Researcher: The target is an AIG2-like gamma-glutamylcyclotransferase from Eubacteriales, or possibly one domain of it: MFYKKMKKRTTHLPLLYFAYGSNLHKEQMQIRCPDSVPLCRATVYDYILTFRGNRRGVGVADIIPTNKSQVEGALYRVSLRDLRNLDRYEGYPTLYRRYPIEVETEDGIKEAFVYRMNEEFTFAPPYEKYFHTISEGYDHWGINEEDLLTARQKVTNLILGKKAN

The starting design is an 88-residue minibinder: MSKLEDEELTSAEREALFAAVDILNSDDDDSPEAKLKKVAAQLLELIEEKLASGASKKSVRRLLDLHEEAFDFDPEDLEEFEAAIEEN

A model of the two together, with the target as the first chain:
């Protein structure tokens, strides 16, 4: 019913979505967002990748403002139908919210939007299956997974009280 | 037709579209038709505010074109948008 008032052919709008978590997995993204088009790798500066507990306390990917850091990810073009689906998967607005973000691509700086977790959620490590999905997404885009591994290790150490070696 | 596809949305344009999507996707009890009327009213206010603040008719018409591409407004609301642009 609600869908009837949005035009089906909104795939022509230039909505650029920056993904840095499990939506890097192209097959998952195709299922979640049937109108989406994978575009290119992108890098956001002055953010760092981390994991925060969702409503069940399970770590999901997040990026937080951090000077002199960066997050590698990818751009998709998405429709307004895709936006509705993303909002649902991201638990908008109570889990994640949308923000404008500038990203660097091979073709220059682009204006996009990104989901970031609300600051009230605390750090928590992801389950292995979820983390593996992100790791596969990194492969799909040719992104080096060192930062992904470091992000998980930092959160794991924080929660378990272990110090990085 | 593809002219809109070739240009990046400004942050202001994207923000306006997202506000409209949030109304349509809200979990309140209003019908989809009532929600679309709220979107139309909100867009009209935005058009009038931008024109009053000195925005060009071209930039306001682009804002309208983006919303018409995205949403299936009733003809009377479309006429109201056009009237607001032409009267200023």
């Amino acid at each position: 019913m609600f869908y009837k008032k949005m035009k089906k052919r909104t795939t022509h709008l230039p909505l650029l979505y920056f993904a840095y978590g499990s939506n890097l997995h192209k097959e998952q993204m195709q299922i979640r967002c049937p109108d989406s088009v994978p575009l290119c790798r992108a890098t956001v500066y002055d953010y760092i990748l981390t994991f925060r507990g969702n409503r069940r306390g399970v770590g999901v990917a997040d990026i937080i403002p951090t000077n002199k850091s960066q997050v590698e990810g990818a751009l998709y073009r998405v429709s307004l139908r895709d936006l509705r689906n993303l909002d649902r998967y991201e638990g908008y607005p109570t889990l994640y919210r949308r923000y404008p973000i500038e990203v660097e691509t091979e073709d220059g700086i682009k204006e996009a939007f990104v989901y970031r977790m609300n600051e009230e959620f605390t750090f928590a490590p992801p389950y292995e299956k979820y983390f593996h999905t992100i790791s596969e997404g990194y492969d799909h885009w040719g992104i080096n997974e060192e930062d992904l591994l470091t992000a998980r290790q930092k959160v794991t150490n924080l929660i378990l009280g272990k110090k990085a070696n | 037709m593809s002219k809109l596809e070739d240009e990046e949305l400004t942050s202001a344009e994207r923000e306006a579209l997202f506000a409209a999507v949030d109304i349509l996707n809200s979990d309140d009890d209003d019908s989809p038709e009532a929600k679309l009327k709220k979107v139309a009213a909100q867009l009209l206010e935005l058009i009038e505010e931008k024109l009053a603040s000195g925005a060009s008719k071209k930039s306001v018409r682009r804002l309208l074109d983006l919303h018409e591409e995205a949403f299936d407004f009733d003809p009377e609301d479309l006429e109201e948008f056009e009237a607001a642009i032409e009267e200023n």

Where do they meet?

Modeller: The binder's first helix lies against the target's L15, L80, L83 and F113, near the charged R84, D87 and R98. Its second and third helices and a following loop meet the target's N-terminal segment. All structures and outcomes here come from computation, with no assay behind them. Each mutant alters the binder and is compared with the baseline, the best design so far.

Researcher: Is L17->V likely to make the binder stickier?

Modeller: No, likely far less sticky. L17 has no steady target contact, yet the mutant has no reliable placement, so contacts don't explain this. Valine's branching near the backbone may unsettle the first helix.

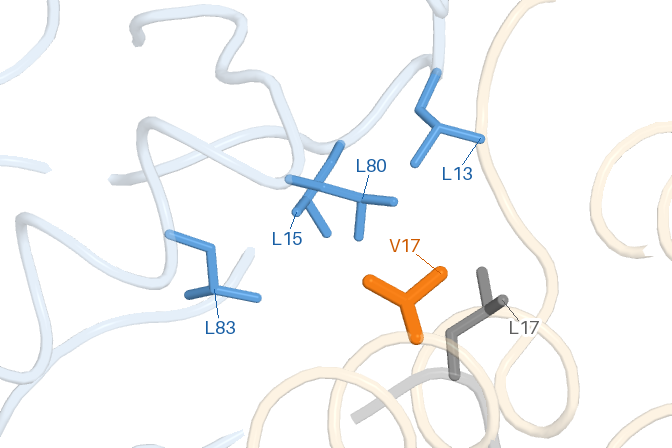
L17->V near target L13, L15, L80 and L83, with the old side chain gray, the new one orange and target residues blue. Here and below, any dashes link polar atoms that lie close in one sampled model; some don't hold up in repeat predictions, and the text doesn't count them.

Researcher: What does L9->A do to binding?

Modeller: It weakens predicted binding. The loop leucine rests against target P14 and L15, and with alanine the pose becomes uncertain. This design may depend on that hydrophobic contact.

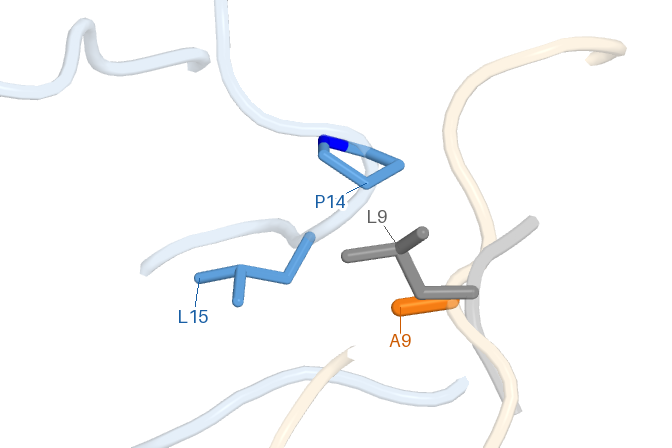
L9->A beside target P14 and L15.

Researcher: Characterise the effect of N25->V with E33->M.

Modeller: Very unfavourable: predicted binding suffers badly. N25, in the first helix, touches target F2 and hydrogen-bonds to R84; E33, in the second, lies against target K5. No dependable pose remains. Both replacements are nonpolar, perhaps poor partners for basic residues, but their effects can't be separated.

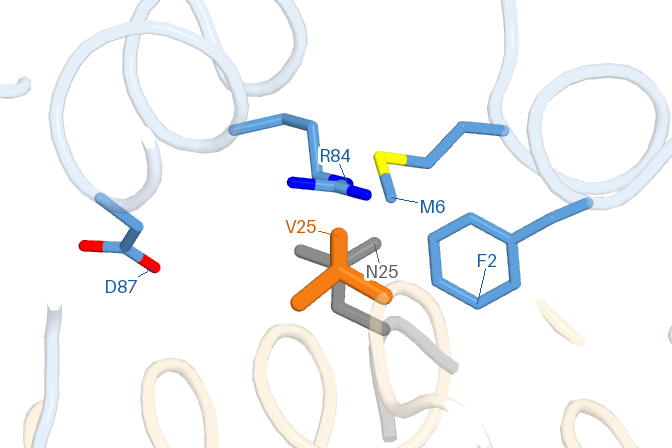
N25->V laid onto the baseline pose, near target F2, M6, R84 and D87.

Researcher: Assess whether R14->W with A70->E gains or loses affinity.

Modeller: It likely loses a great deal. R14, in the first helix, lies across target L15 and F113, while A70, in the third, forms a backbone hydrogen bond with target K7. The mutant can't be placed confidently, and either change could be responsible.

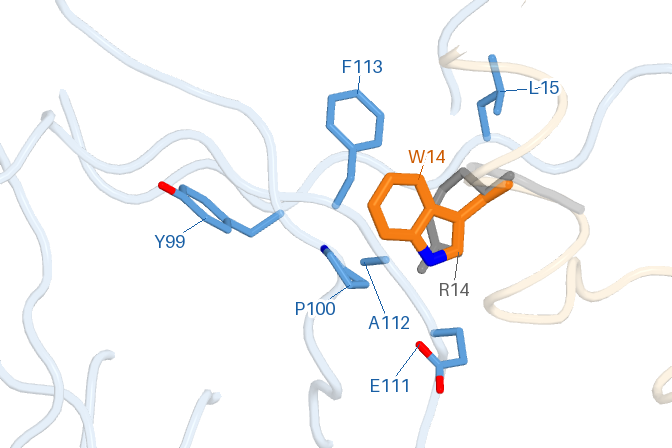
R14->W among target L15, P100 and F113.

Researcher: Is S11->N with K35->V likely to make it stickier?

Modeller: No, likely about unchanged. In the first helix, S11 only grazes target P100 and E111; asparagine settles against both and makes a backbone hydrogen bond to E111. Position 35 has no steady contact either way. Binder R14 gains a hold on target A112, but contacts with target L80 and R84 slip, perhaps cancelling the gains. The starting design remains the baseline.

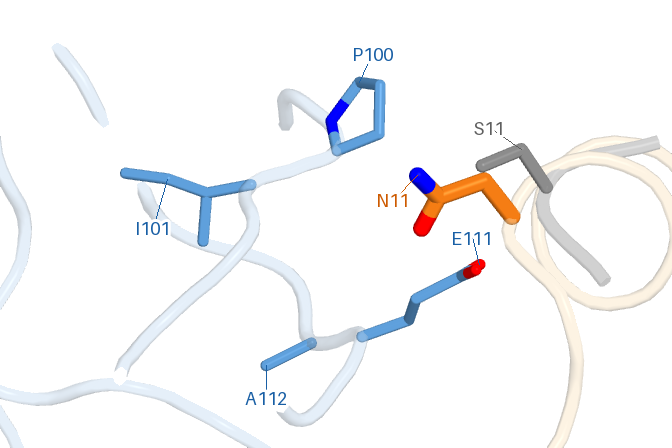
S11->N near target P100, E111 and A112.

Researcher: What does D22->Y do?

Modeller: It greatly weakens predicted binding, leaving no trustworthy pose. Despite lying near the like-charged target D87, this first-helix aspartate hydrogen-bonds to target Y92 and forms a salt bridge with R98. Bulky, uncharged tyrosine probably can't reproduce that arrangement.

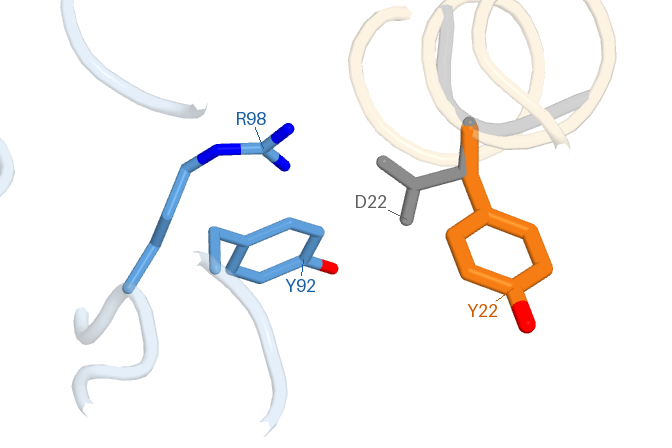
D22->Y laid onto the baseline pose, beside target Y92 and R98.

Researcher: Characterise R14->K together with E68->I.

Modeller: Strongly unfavourable in the prediction, with the placement unresolved. Lysine keeps the charge but lacks arginine's flat guanidinium group, which may suit target L15 and F113. Isoleucine could also disturb the third helix, where E68 makes a backbone hydrogen bond to target K7. Neither is isolated.

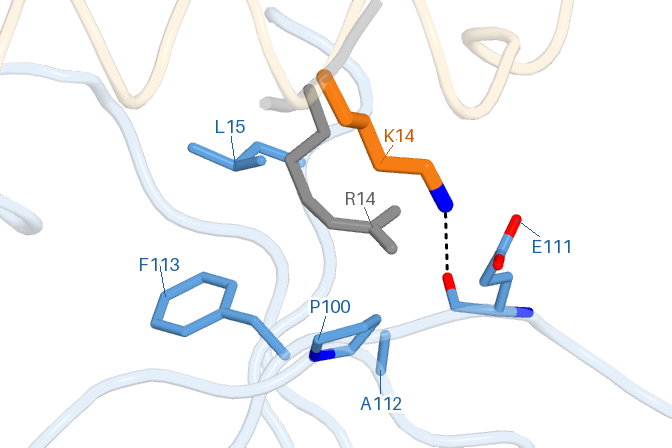
R14->K near target L15, E111 and F113.

Researcher: Does E69->W gain or lose affinity?

Modeller: It likely loses heavily. E69, in the third helix, leans on target L13, and the mutant finds no convincing pose. A large, rigid ring may fit poorly beside the target's N-terminal segment.

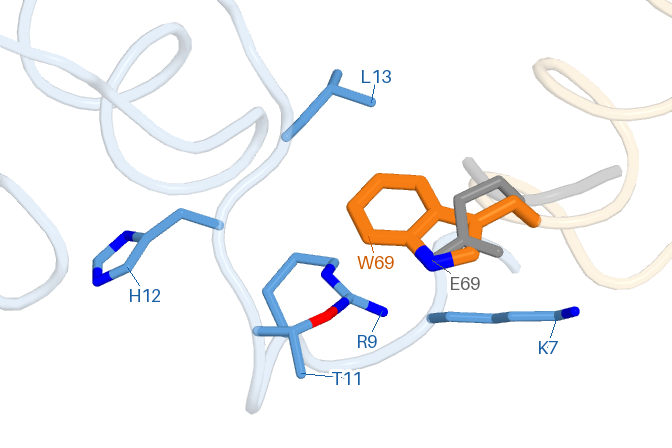
E69->W near target K7, R9, H12 and L13.

Researcher: Would R14->N with A70->W make it stickier?

Modeller: No, likely much less sticky, and the complex is poorly defined. Asparagine may be too short to cover target L15 and F113, while tryptophan might crowd the backbone pairing with target K7. Either could account for it.

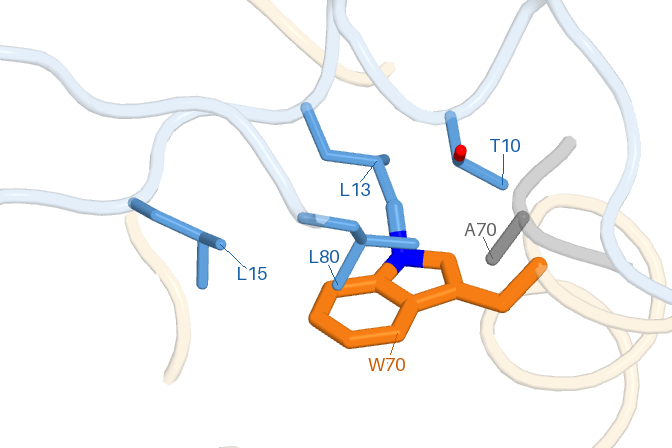
A70->W near target T10, L13, L15 and L80.

Researcher: What do N25->D and F71->M do?

Modeller: They weaken predicted binding. Aspartate could in principle pair with target R84, but it also brings negative charge near D87. Methionine removes the loop ring that rests on target M6 and L80. With no secure pose, the cause stays open.

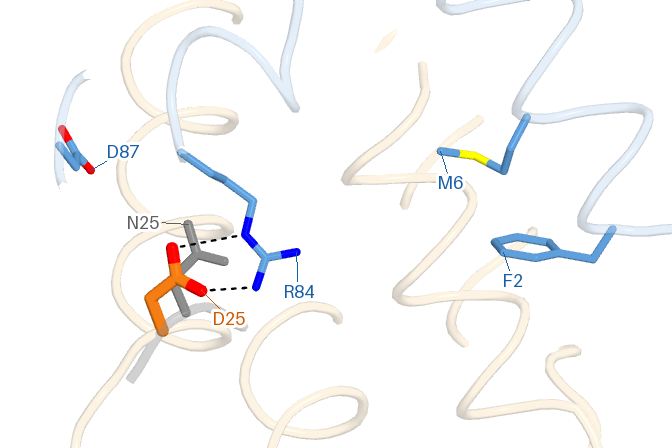
N25->D near target F2, R84 and D87.

Researcher: Characterise N25->E with A83->K.

Modeller: Favourable: predicted binding improves, and this becomes the baseline. Position 25 gives up target F2 and turns its hydrogen bond with R84 into a salt bridge, while binder E69 leaves target L13. Glutamate's charge and extra reach over aspartate plausibly help. Binder position 83, in the fourth helix, has no steady contact before or after, though an indirect contribution remains possible.

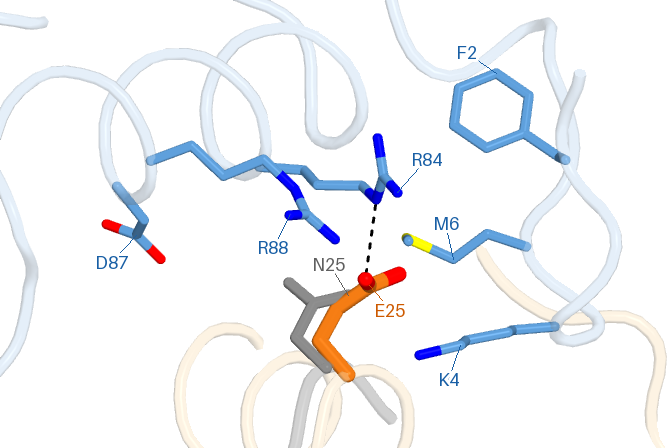
N25->E near target F2, R84, D87 and R88.

Researcher: On this baseline, does L9->A gain or lose affinity?

Modeller: It likely loses a lot. Leucine still covers target P14 and L15, and trimming it again leaves the placement in doubt. The new salt bridge apparently can't compensate.

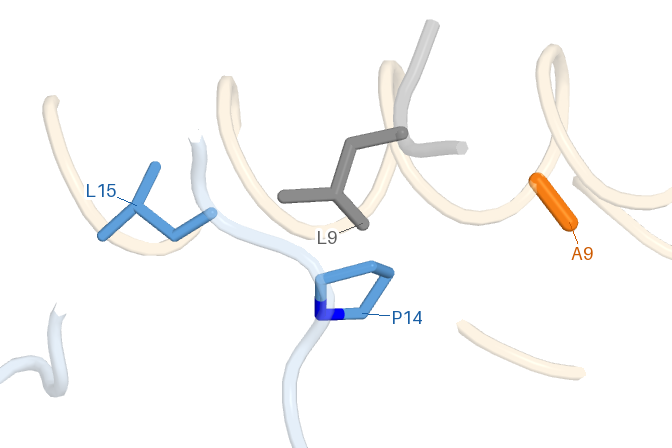
L9->A laid onto the baseline pose, beside target P14 and L15.

Researcher: Is F18->V with D22->V likely to be stickier?

Modeller: No, likely far less sticky, with no credible pose. F18, in the first helix, nestles among target L15, L83, R98 and F113. Valine probably underfills that space, and at 22 it can't make the polar links to target Y92 and R98. Their shares of the loss are unknown.

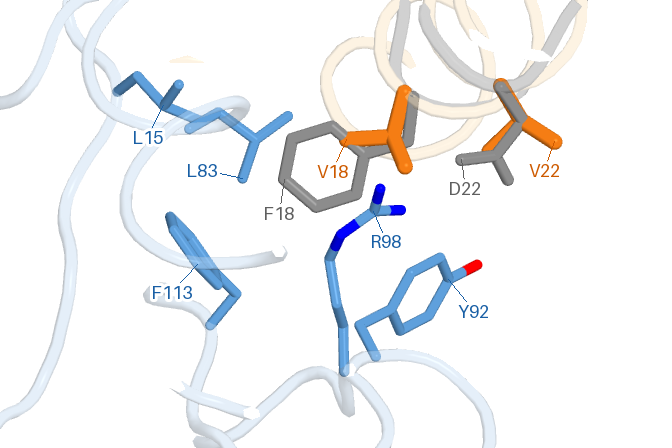
F18->V and D22->V laid onto the baseline pose, among target L15, L83, Y92, R98 and F113.

Researcher: What does F71->N do?

Modeller: It sharply weakens predicted binding. Here F71 rests on target M6, and the mutant has no settled position. A small polar amide presumably can't replace the ring's hydrophobic surface.

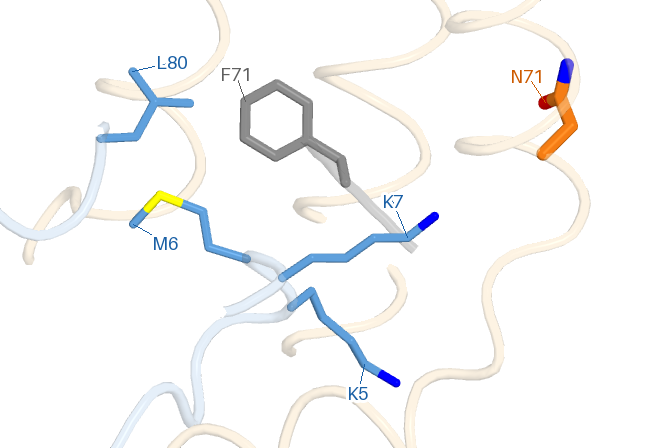
F71->N laid onto the baseline pose, near target K5, M6, K7 and L80.

Researcher: Characterise E33->F with E69->D.

Modeller: Unfavourable: predicted binding suffers. Position 33 loses target K5, while 69 goes from brushing target K7, T10 and L13 to resting on R9. Binder E68, A70 and D72 all lose their backbone hydrogen bonds to the target's N-terminal segment, which may explain the drop, whichever change causes it.

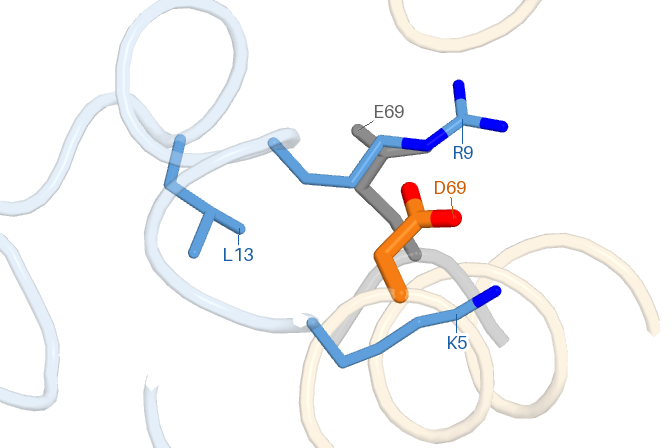
E69->D near target K5, R9 and L13.

Researcher: Assess E8->P with A70->E.

Modeller: Likely to gain affinity, and both changes enter the baseline. Loop position 8 surrenders its salt bridge with target K110, and proline only skims P14. Position 70 trades its backbone bond with target K7 for contact with L80, while binder L9 and L17 pick up target L13. Proline may stiffen the loop and glutamate adds reach, but neither earns sole credit.

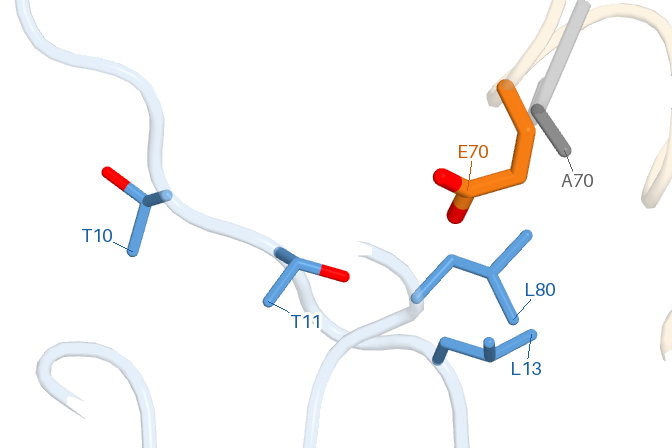
A70->E near target T10, T11, L13 and L80.

Researcher: Is R14->W alone likely to make this baseline stickier?

Modeller: No, likely much less sticky. Arginine touches target L15, and tryptophan adds P100 and F113. However, binder L17 loses target L13, and binder F71 loses target L80. The ring may improve local packing while disturbing the wider fit.

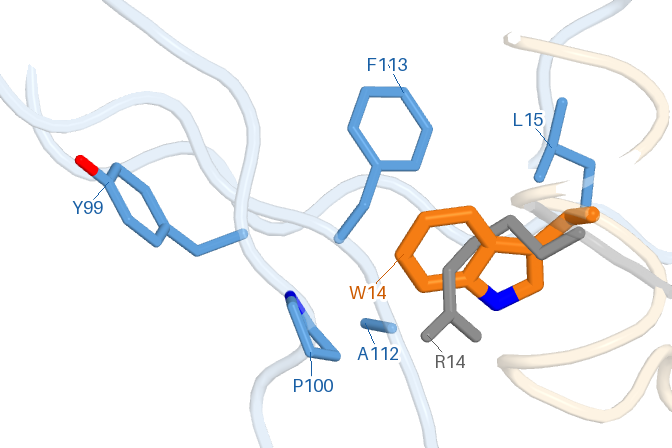
R14->W among target L15, P100 and F113.

Researcher: What does L9->A do on this baseline?

Modeller: It strengthens predicted binding and is kept. Leucine touches target L13, P14 and L15; alanine keeps only P14 but adds a backbone hydrogen bond to it. The pose shifts: binder P8 reaches target R77, binder L17 moves from target L13 to P14, and binder L24 meets target Y3. Since this change hurts in both earlier backgrounds, P8 or E70 may be what lets the loop reseat.

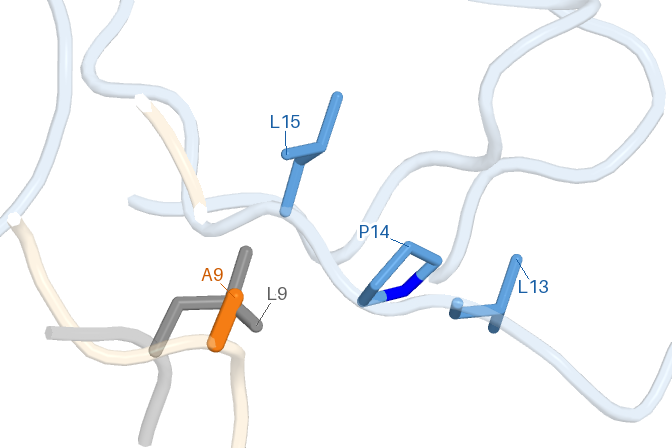
L9->A beside target L13, P14 and L15.

Researcher: Which design is best overall?

Modeller: That last mutant, carrying E8->P, L9->A, N25->E, A70->E and A83->K. It is predicted to bind far better than the start, with a confidently modelled interface: MSKLEDEPATSAEREALFAAVDILESDDDDSPEAKLKKVAAQLLELIEEKLASGASKKSVRRLLDLHEEEFDFDPEDLEEFEKAIEEN

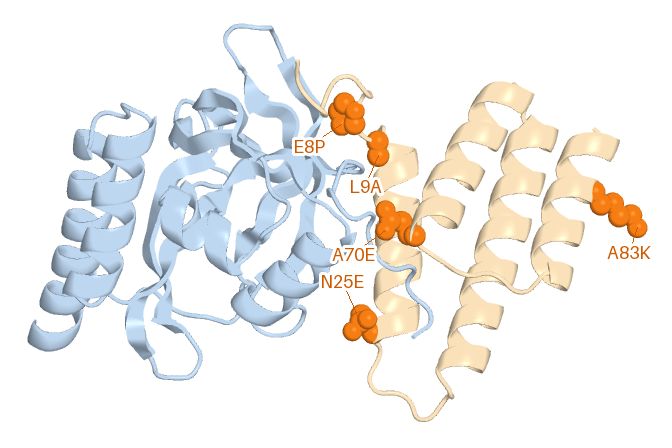
The final complex, target pale blue and binder pale orange, with side chains that differ from the start as orange spheres.

Researcher: What does this target want from a binder?

Modeller: The predictions favour a helix with hydrophobic L17, F18 and V21 over the target's P14, L15, L80, L83 and F113, and arginine at 14 alongside. They favour acids facing the target's arginines: binder D22 for R98 and Y92, and binder E25 for R84.

At one end, compact binder P8 and A9 fit against target R77 and P14, although alanine helps only with P8 and E70 present. At the other, binder F71 supplies a ring for target Y3 and L80, while binder E68, E70 and D72 make backbone hydrogen bonds to target K4 and F2.

Single changes argue against valine at 17, tryptophan at 14 or 69, tyrosine at 22 and asparagine at 71. Extra local contact is not favoured when it costs the fit elsewhere.